A binder for this site on the thiosulfate sulfurtransferase GlpE, from a gammaproteobacterium, faced a mixed chemical problem. The target's helices set leucines and phenylalanines beside glutamates and glutamines, and the neighboring loops added further polar groups. Covering greasy surface is generally favorable, but polar groups stripped of water along the way need new partners.

The target sequence was: MNFTRISVEEAAELIRENPGTVQIADIRDDESFETRHIDSAVHLHNSNLPEFLEQGNLEEPLLVYCYHGNMSQSAAAFFAEQGFKQAFSIDGGFEAWELLKQQA

The starting binder, a nanobody, was: EVQLVESGGGVVQPGGSLRLSCAASGFTFSDSFMYWYRQAAGIERELIASISSKGRTRYVDSVKGRFTISRDNSENTMYLQMNSLRAEDTGLYYCAKLYLDSSGDLIFNPSRYYWGQGTLVTVSS

Every structure and binding effect described here was predicted by computer, and none was measured. Each design added a few swaps to the best binder so far, the incumbent. Residues belong to the binder unless marked as the target's.

At the start, CDR1 lay against the target's P50, L53, E54 and Q82, CDR2 gathered around target E54, and framework residues Y37 and L47 met target E81. CDR3 stretched from the target's loop around N46 to its helix bearing F78.

All told, the first design, Y35N with R112Y, was predicted to bind far more weakly than the start. Y35 in CDR1 had rested against target Q82 and hydrogen-bonded to it, while R112 in CDR3 had bonded to target N46. The variant could not be placed reliably. Asparagine may have been too short to stand in for tyrosine, but the two swaps could not be separated.

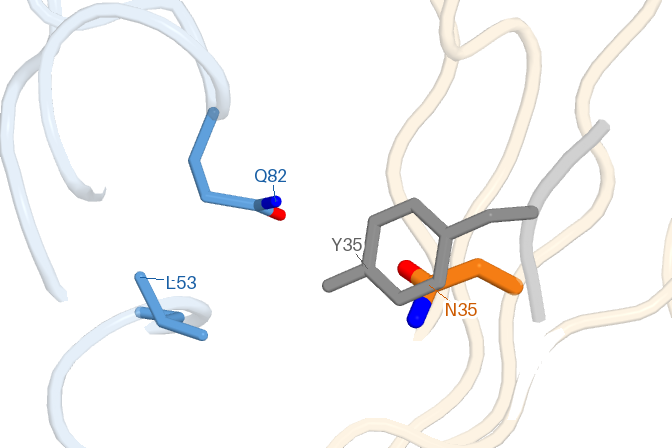
Y35N near target L53 and Q82, with the old side chain gray, the new one orange and target residues blue. These views use one predicted model apiece and draw its polar contacts as dashes; the discussion ignores those that don't recur across predictions.

R56K and N109A, within the binding loops, favored predicted binding, and this design became the incumbent. In CDR2, K56 kept arginine's hydrogen bond to the backbone of target E54 and also packed against that residue, while R58 gained a bond to the backbone of target G56. Position 109 in CDR3 had no lasting contact before or after. A better-seated CDR2 was therefore a plausible cause, though an indirect effect of alanine remained possible.

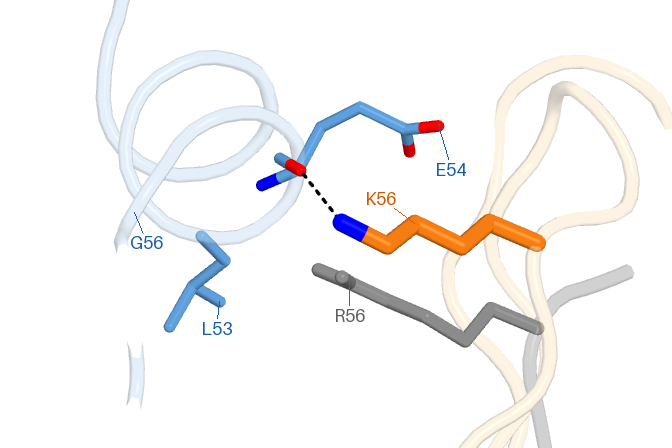
R56K beside target L53, E54 and G56.

Checked in silico, F33Y, K54R and I107N together looked like a wash, and the incumbent stayed. Y33 in CDR1 covered target P50 and L53 just as phenylalanine had. R54 in CDR2 added a salt bridge to target E54. In CDR3, N107 grazed target N46 where isoleucine had made no regular contact, and D105 gained a backbone hydrogen bond to the same residue. The contacts did not explain why these additions brought no benefit.

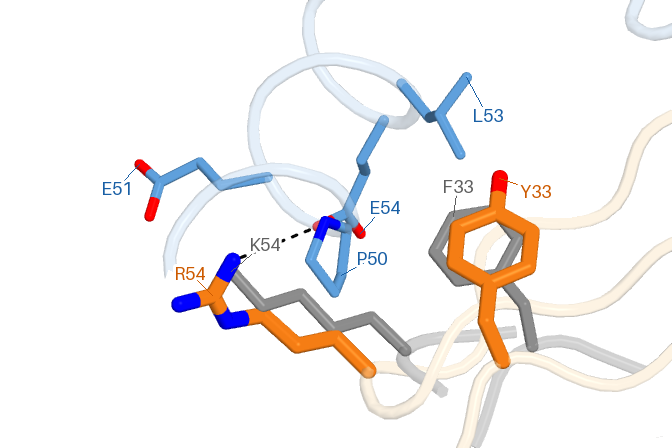
F33Y and K54R with target P50, E51, L53 and E54.

Given R58M and F108V, the model expected greatly diminished binding. R58 in CDR2 had hydrogen-bonded to the backbone of target L53 and G56, which a methionine side chain cannot reproduce. F108 in CDR3 had covered target S74, A75 and F78 with a ring much larger than valine. Either loss could have mattered, but no dependable complex emerged to show which.

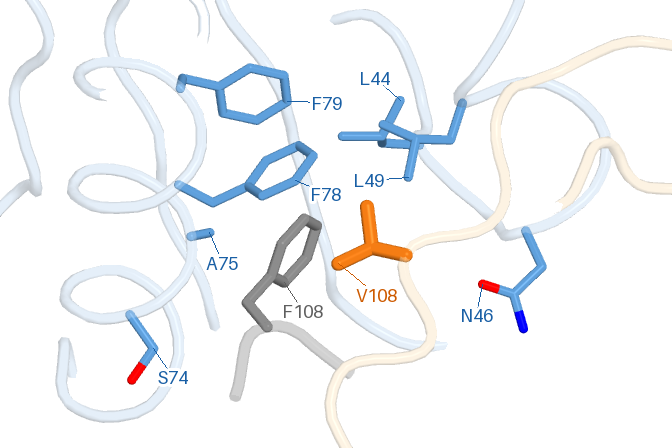
F108V laid onto the earlier design's pose, near target S74, A75, F78 and F79.

Against the incumbent, S52D, R58L and R112Y were predicted to leave a far poorer binder, with no trustworthy placement on the target. S52 in CDR2 had hydrogen-bonded to target E54, so aspartate there probably set one negative charge against another. Leucine could not supply R58's bonds to the target backbone, and R112's bond to target N46 was also at risk.

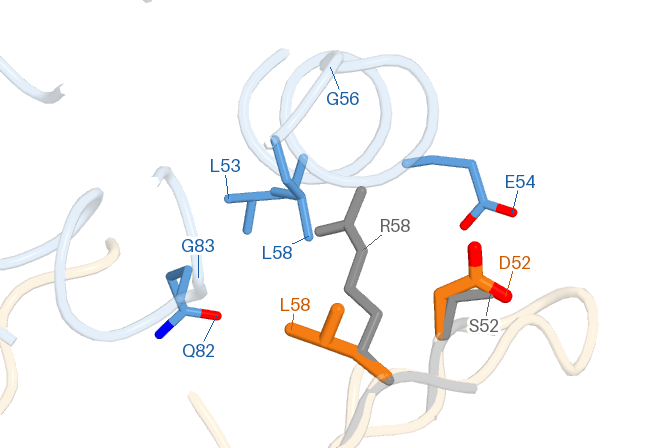
R58L and S52D laid onto the earlier design's pose, near target L53, E54, G56 and L58.

All told, the design with F33Y, K54R and Y99R bound more strongly in the model and became the incumbent. Y33 again covered target P50 and L53, and R54 again formed a salt bridge with target E54. L98 and L100 now reached target L49, although D101 and G104 lost their backbone bonds to target N46. Position 99 in CDR3 held no steady contact with either side chain. Since the other two swaps had been neutral alongside I107N, either R99 helped indirectly or keeping I107 mattered.

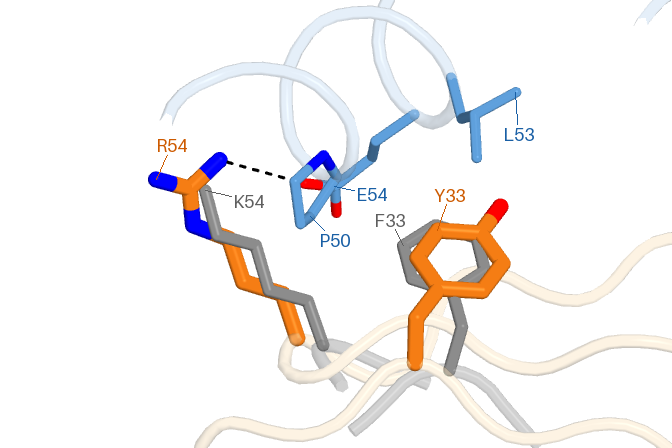
F33Y and K54R beside target P50, L53 and E54.

Y35N and L106S, both within the binding region, strongly disfavored computed binding. N35 only brushed target Q82, without tyrosine's hydrogen bond. L106 in CDR3 had nestled against target I27, L44, H45 and N46, whereas serine merely skimmed target M71. L47 and R54 also lost their packing against the target's E81 and E54, respectively. Shrinking side chains in both loops seemed to have loosened the wider fit.

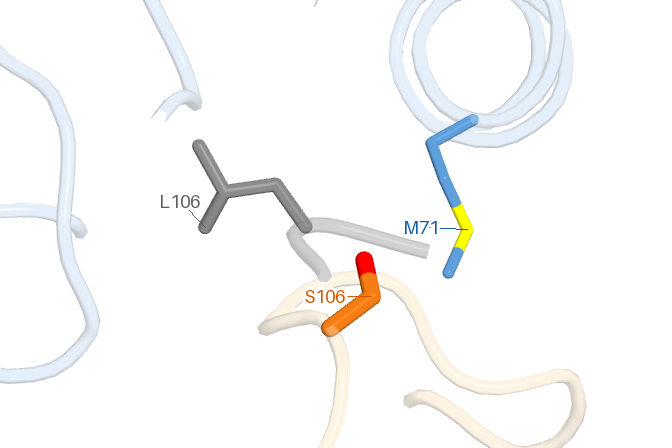
L106S near target M71, with the old binder laid onto the new pose.

Checked in silico, R58M, G104Q and D105L looked like a downgrade. M58 gave up arginine's bonds to the backbone of target L53 and G56 and leaned on target Q82 instead, and S52 lost its packing on target E54. In CDR3, Q104 and L105 made only glancing contacts around target N46, much like their predecessors. The lost hydrogen bonds were the most visible candidate for the decline.

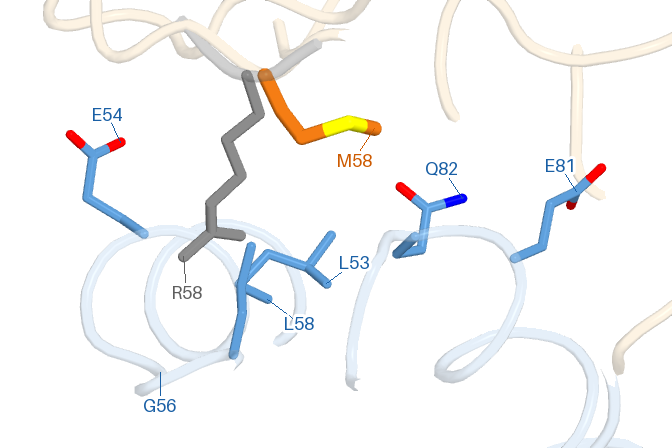
R58M among target L53, E54, G56, L58, E81 and Q82.

Given S52A and L98V, the expected binding was sharply diminished, and the bound arrangement was uncertain. Alanine lacked the hydroxyl through which S52 had bonded to target E54. Valine shortened a CDR3 side chain that had touched target L49 and F78. Each swap removed very little, which suggested that at least one of these positions needed a close fit.

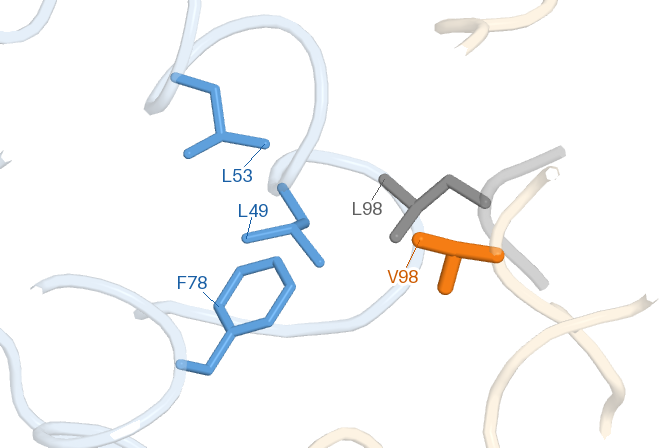
L98V near target L49, L53 and F78.

Against the incumbent, D105P and R112E were predicted to leave binding essentially unchanged, and they were not adopted. P105 grazed target N46 as aspartate had, and E112 dropped arginine's faint contacts with target N46, L49 and F78. Elsewhere, G104 regained its backbone bond to target N46 and F108 reached target L49 and F79, while L98 lost target L49. Neither original side chain appeared essential in this setting.

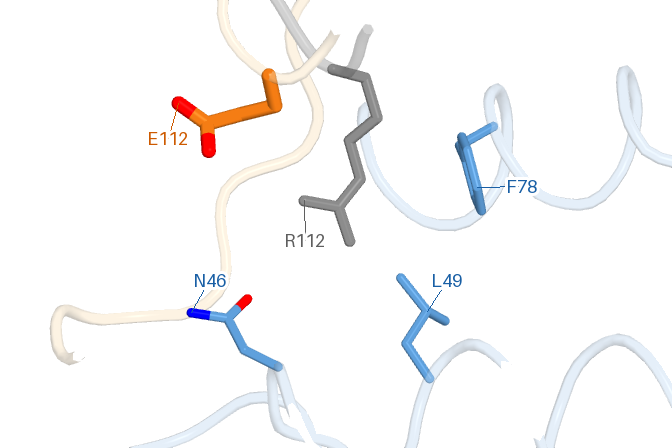
R112E near target N46, L49 and F78.

All told, the design combining S102P, D105P and S111L in CDR3 was predicted to bind more strongly, and it took over as incumbent. P102 lost serine's backbone bond to target N46, but P105, D101 and G104 each gained one, and F108 picked up target F79. Position 111 stayed out of regular contact. Proline restricts backbone motion, so the swaps may have held the loop in a shape suited to target N46.

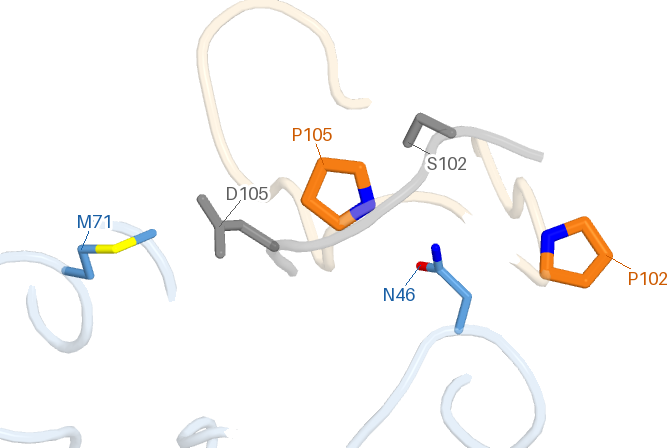
D105P and S102P near target N46 and M71.

F108V and R112T, within CDR3, disfavored binding in the model. F108 had spanned target I27, S74, A75, F78 and F79, of which valine kept only S74 and A75. T112 lost arginine's packing on target F78 and its salt bridge with target E81. L111 came into contact with target F78, but apparently could not make up for the hydrophobic coverage that had gone.

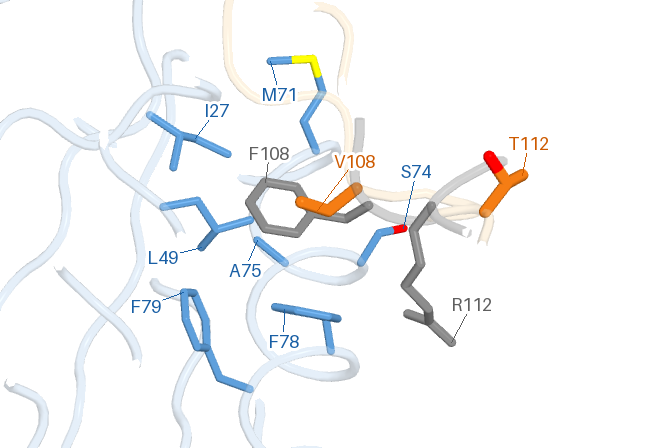
F108V and R112T with target I27, S74, A75, F78 and F79.

Checked in silico, G104I with R112E looked like an upgrade and became the incumbent. I104 kept glycine's backbone bond to target N46, while E112 gave up the contact with target F78 and the salt bridge to target E81. Y33 gained target E54, L47 gained target Q82, and L106 traded target I27 for R28, although L100 lost target L49 and P105 lost its bond to target N46. This mixed exchange did not clearly explain the gain. It did suggest that R112's salt bridge was dispensable, making F108V the likelier culprit in the preceding design.

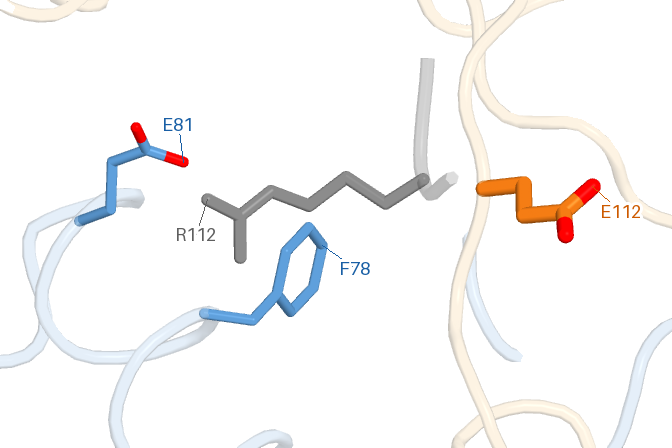
R112E beside target F78 and E81.

Given Y35R and D101S, the model expected much weaker binding and settled on no convincing complex. The flat ring that had packed and hydrogen-bonded at target Q82 gave way to a flexible, charged chain, perhaps a poor match in shape. D101 in CDR3 had bonded to target N46 through its backbone, so any harm from serine would probably have come through loop conformation.

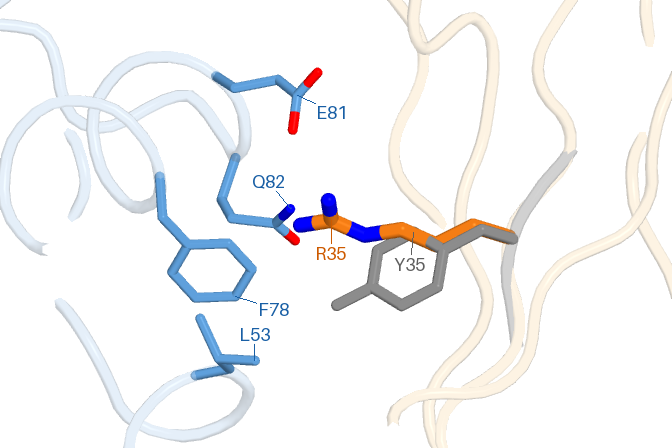
Y35R laid onto the earlier design's pose, near target L53, F78, E81 and Q82.

Against the incumbent, L100Y, I107T and F108I were predicted to make a much poorer binder. Y100 kept leucine's contacts with target N46 and P50, but position 107 moved from target H45, N46 and L49 to target I27 and M71. I108 held none of the patch that phenylalanine had covered, the target's I27, L49, M71, A75, F78 and F79. CDR3 seemed to have rearranged, hinting that hydrophobicity alone was not enough at 108.

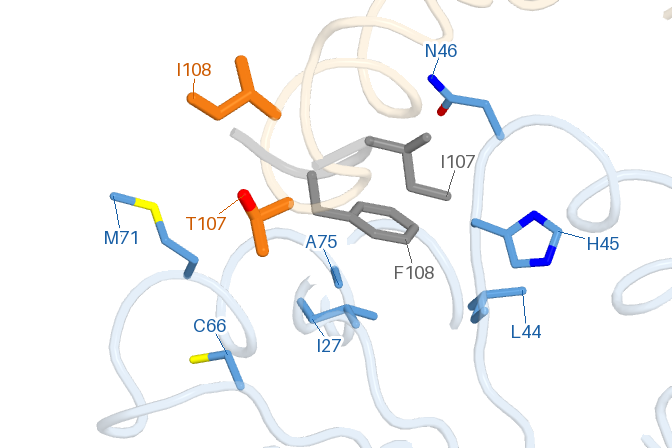
F108I and I107T with target I27, H45, N46, M71 and A75.

All told, the design with L98Y and D101T was computed to bind far more weakly, and its position on the target was unresolved. L98 had packed against target F78, where a bulkier tyrosine might have been crowded. Branched threonine might also have disturbed the backbone bond from position 101 to target N46.

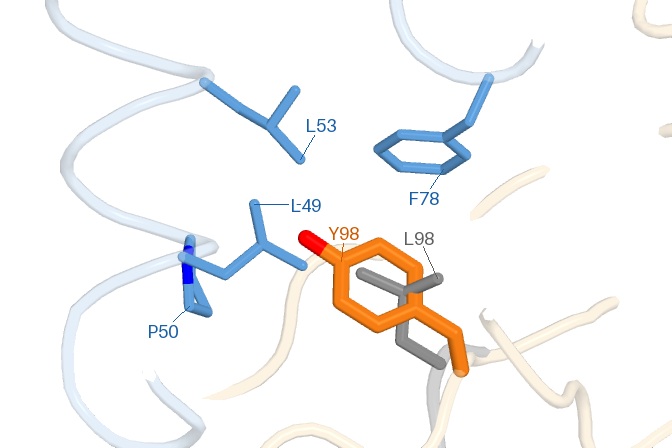
L98Y laid onto the earlier design's pose, near target L49, P50, L53 and F78.

Y35Q, S52K and F108V, spread across the binding loops, heavily disfavored predicted binding. Q35 preserved the hydrogen bond to target Q82 but not the packing, while K52 preserved packing on target E54 but not the hydrogen bond. V108 lost hold of the hydrophobic patch, and Y37 and L47 came away from target E81. Even a positive charge beside target E54 did not rescue this combination.

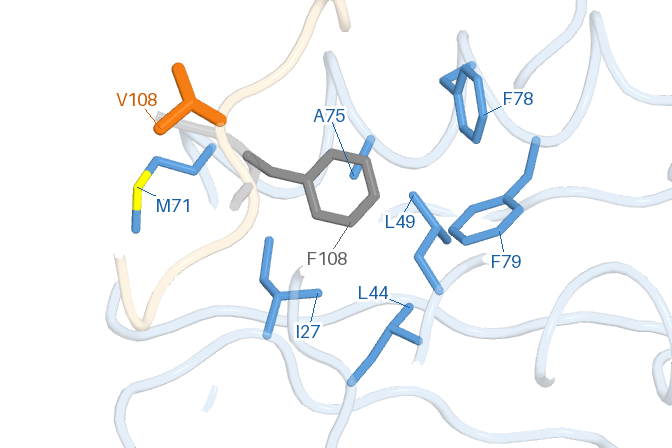
F108V with target I27, L49, M71, A75, F78 and F79.

Checked in silico, Y33F, K56R and I104G, each restoring a starting residue, looked like a large downgrade. F33 kept target L53 but lost target P50 and E54. R56 and G104 retained the contacts of the residues they replaced, yet S52 lost its packing on target E54, and L106 slid from target R28 and D29 to target L44 and H45. The replaced residues may have helped position their neighbors, though these modest changes did not fully explain so large a drop.

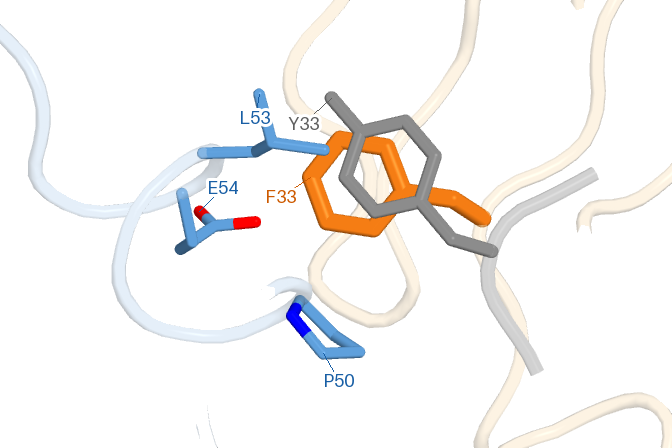
Y33F beside target P50, L53 and E54.

The best design overall was the one that added G104I and R112E, having inherited R56K, N109A, F33Y, K54R, Y99R, S102P, D105P and S111L. It was predicted to bind far better than the start, through a confidently modelled interface.

Its sequence was: EVQLVESGGGVVQPGGSLRLSCAASGFTFSDSYMYWYRQAAGIERELIASISSRGKTRYVDSVKGRFTISRDNSENTMYLQMNSLRAEDTGLYYCAKLRLDPSIPLIFAPLEYYWGQGTLVTVSS

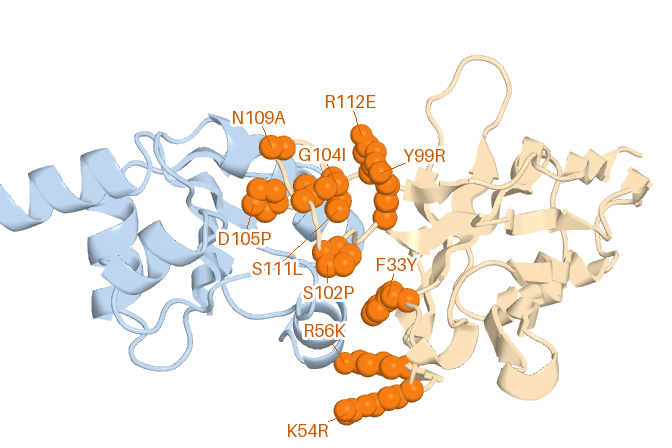
The whole final complex, with the target pale blue, the binder pale orange and side chains that differ from the start as orange spheres.

The predictions favored a binder that covered the target's hydrophobic patch with CDR3: phenylalanine at 108, leucine at 98 against target F78, and nonpolar support from L106, I107, A109 and L111. Target N46 was best met by backbone hydrogen bonds from D101 and I104, in a loop with prolines at 102 and 105. Around this core, the favored arrangement put tyrosine at 33 against target P50, L53 and E54, tyrosine at 35 against target Q82, and Y37 and L47 against target E81. Acidic target E54 was matched by a small hydroxyl at 52 and positive side chains at 54 and 56, with R58 bonding to the target backbone nearby.

Because swaps always came in groups, these preferences remained inferences. The predictions did not require a salt bridge from 112, but they consistently went against designs that removed the ring at 35 or 108, resized L98, replaced S52 or D101, or traded R58 for a nonpolar side chain.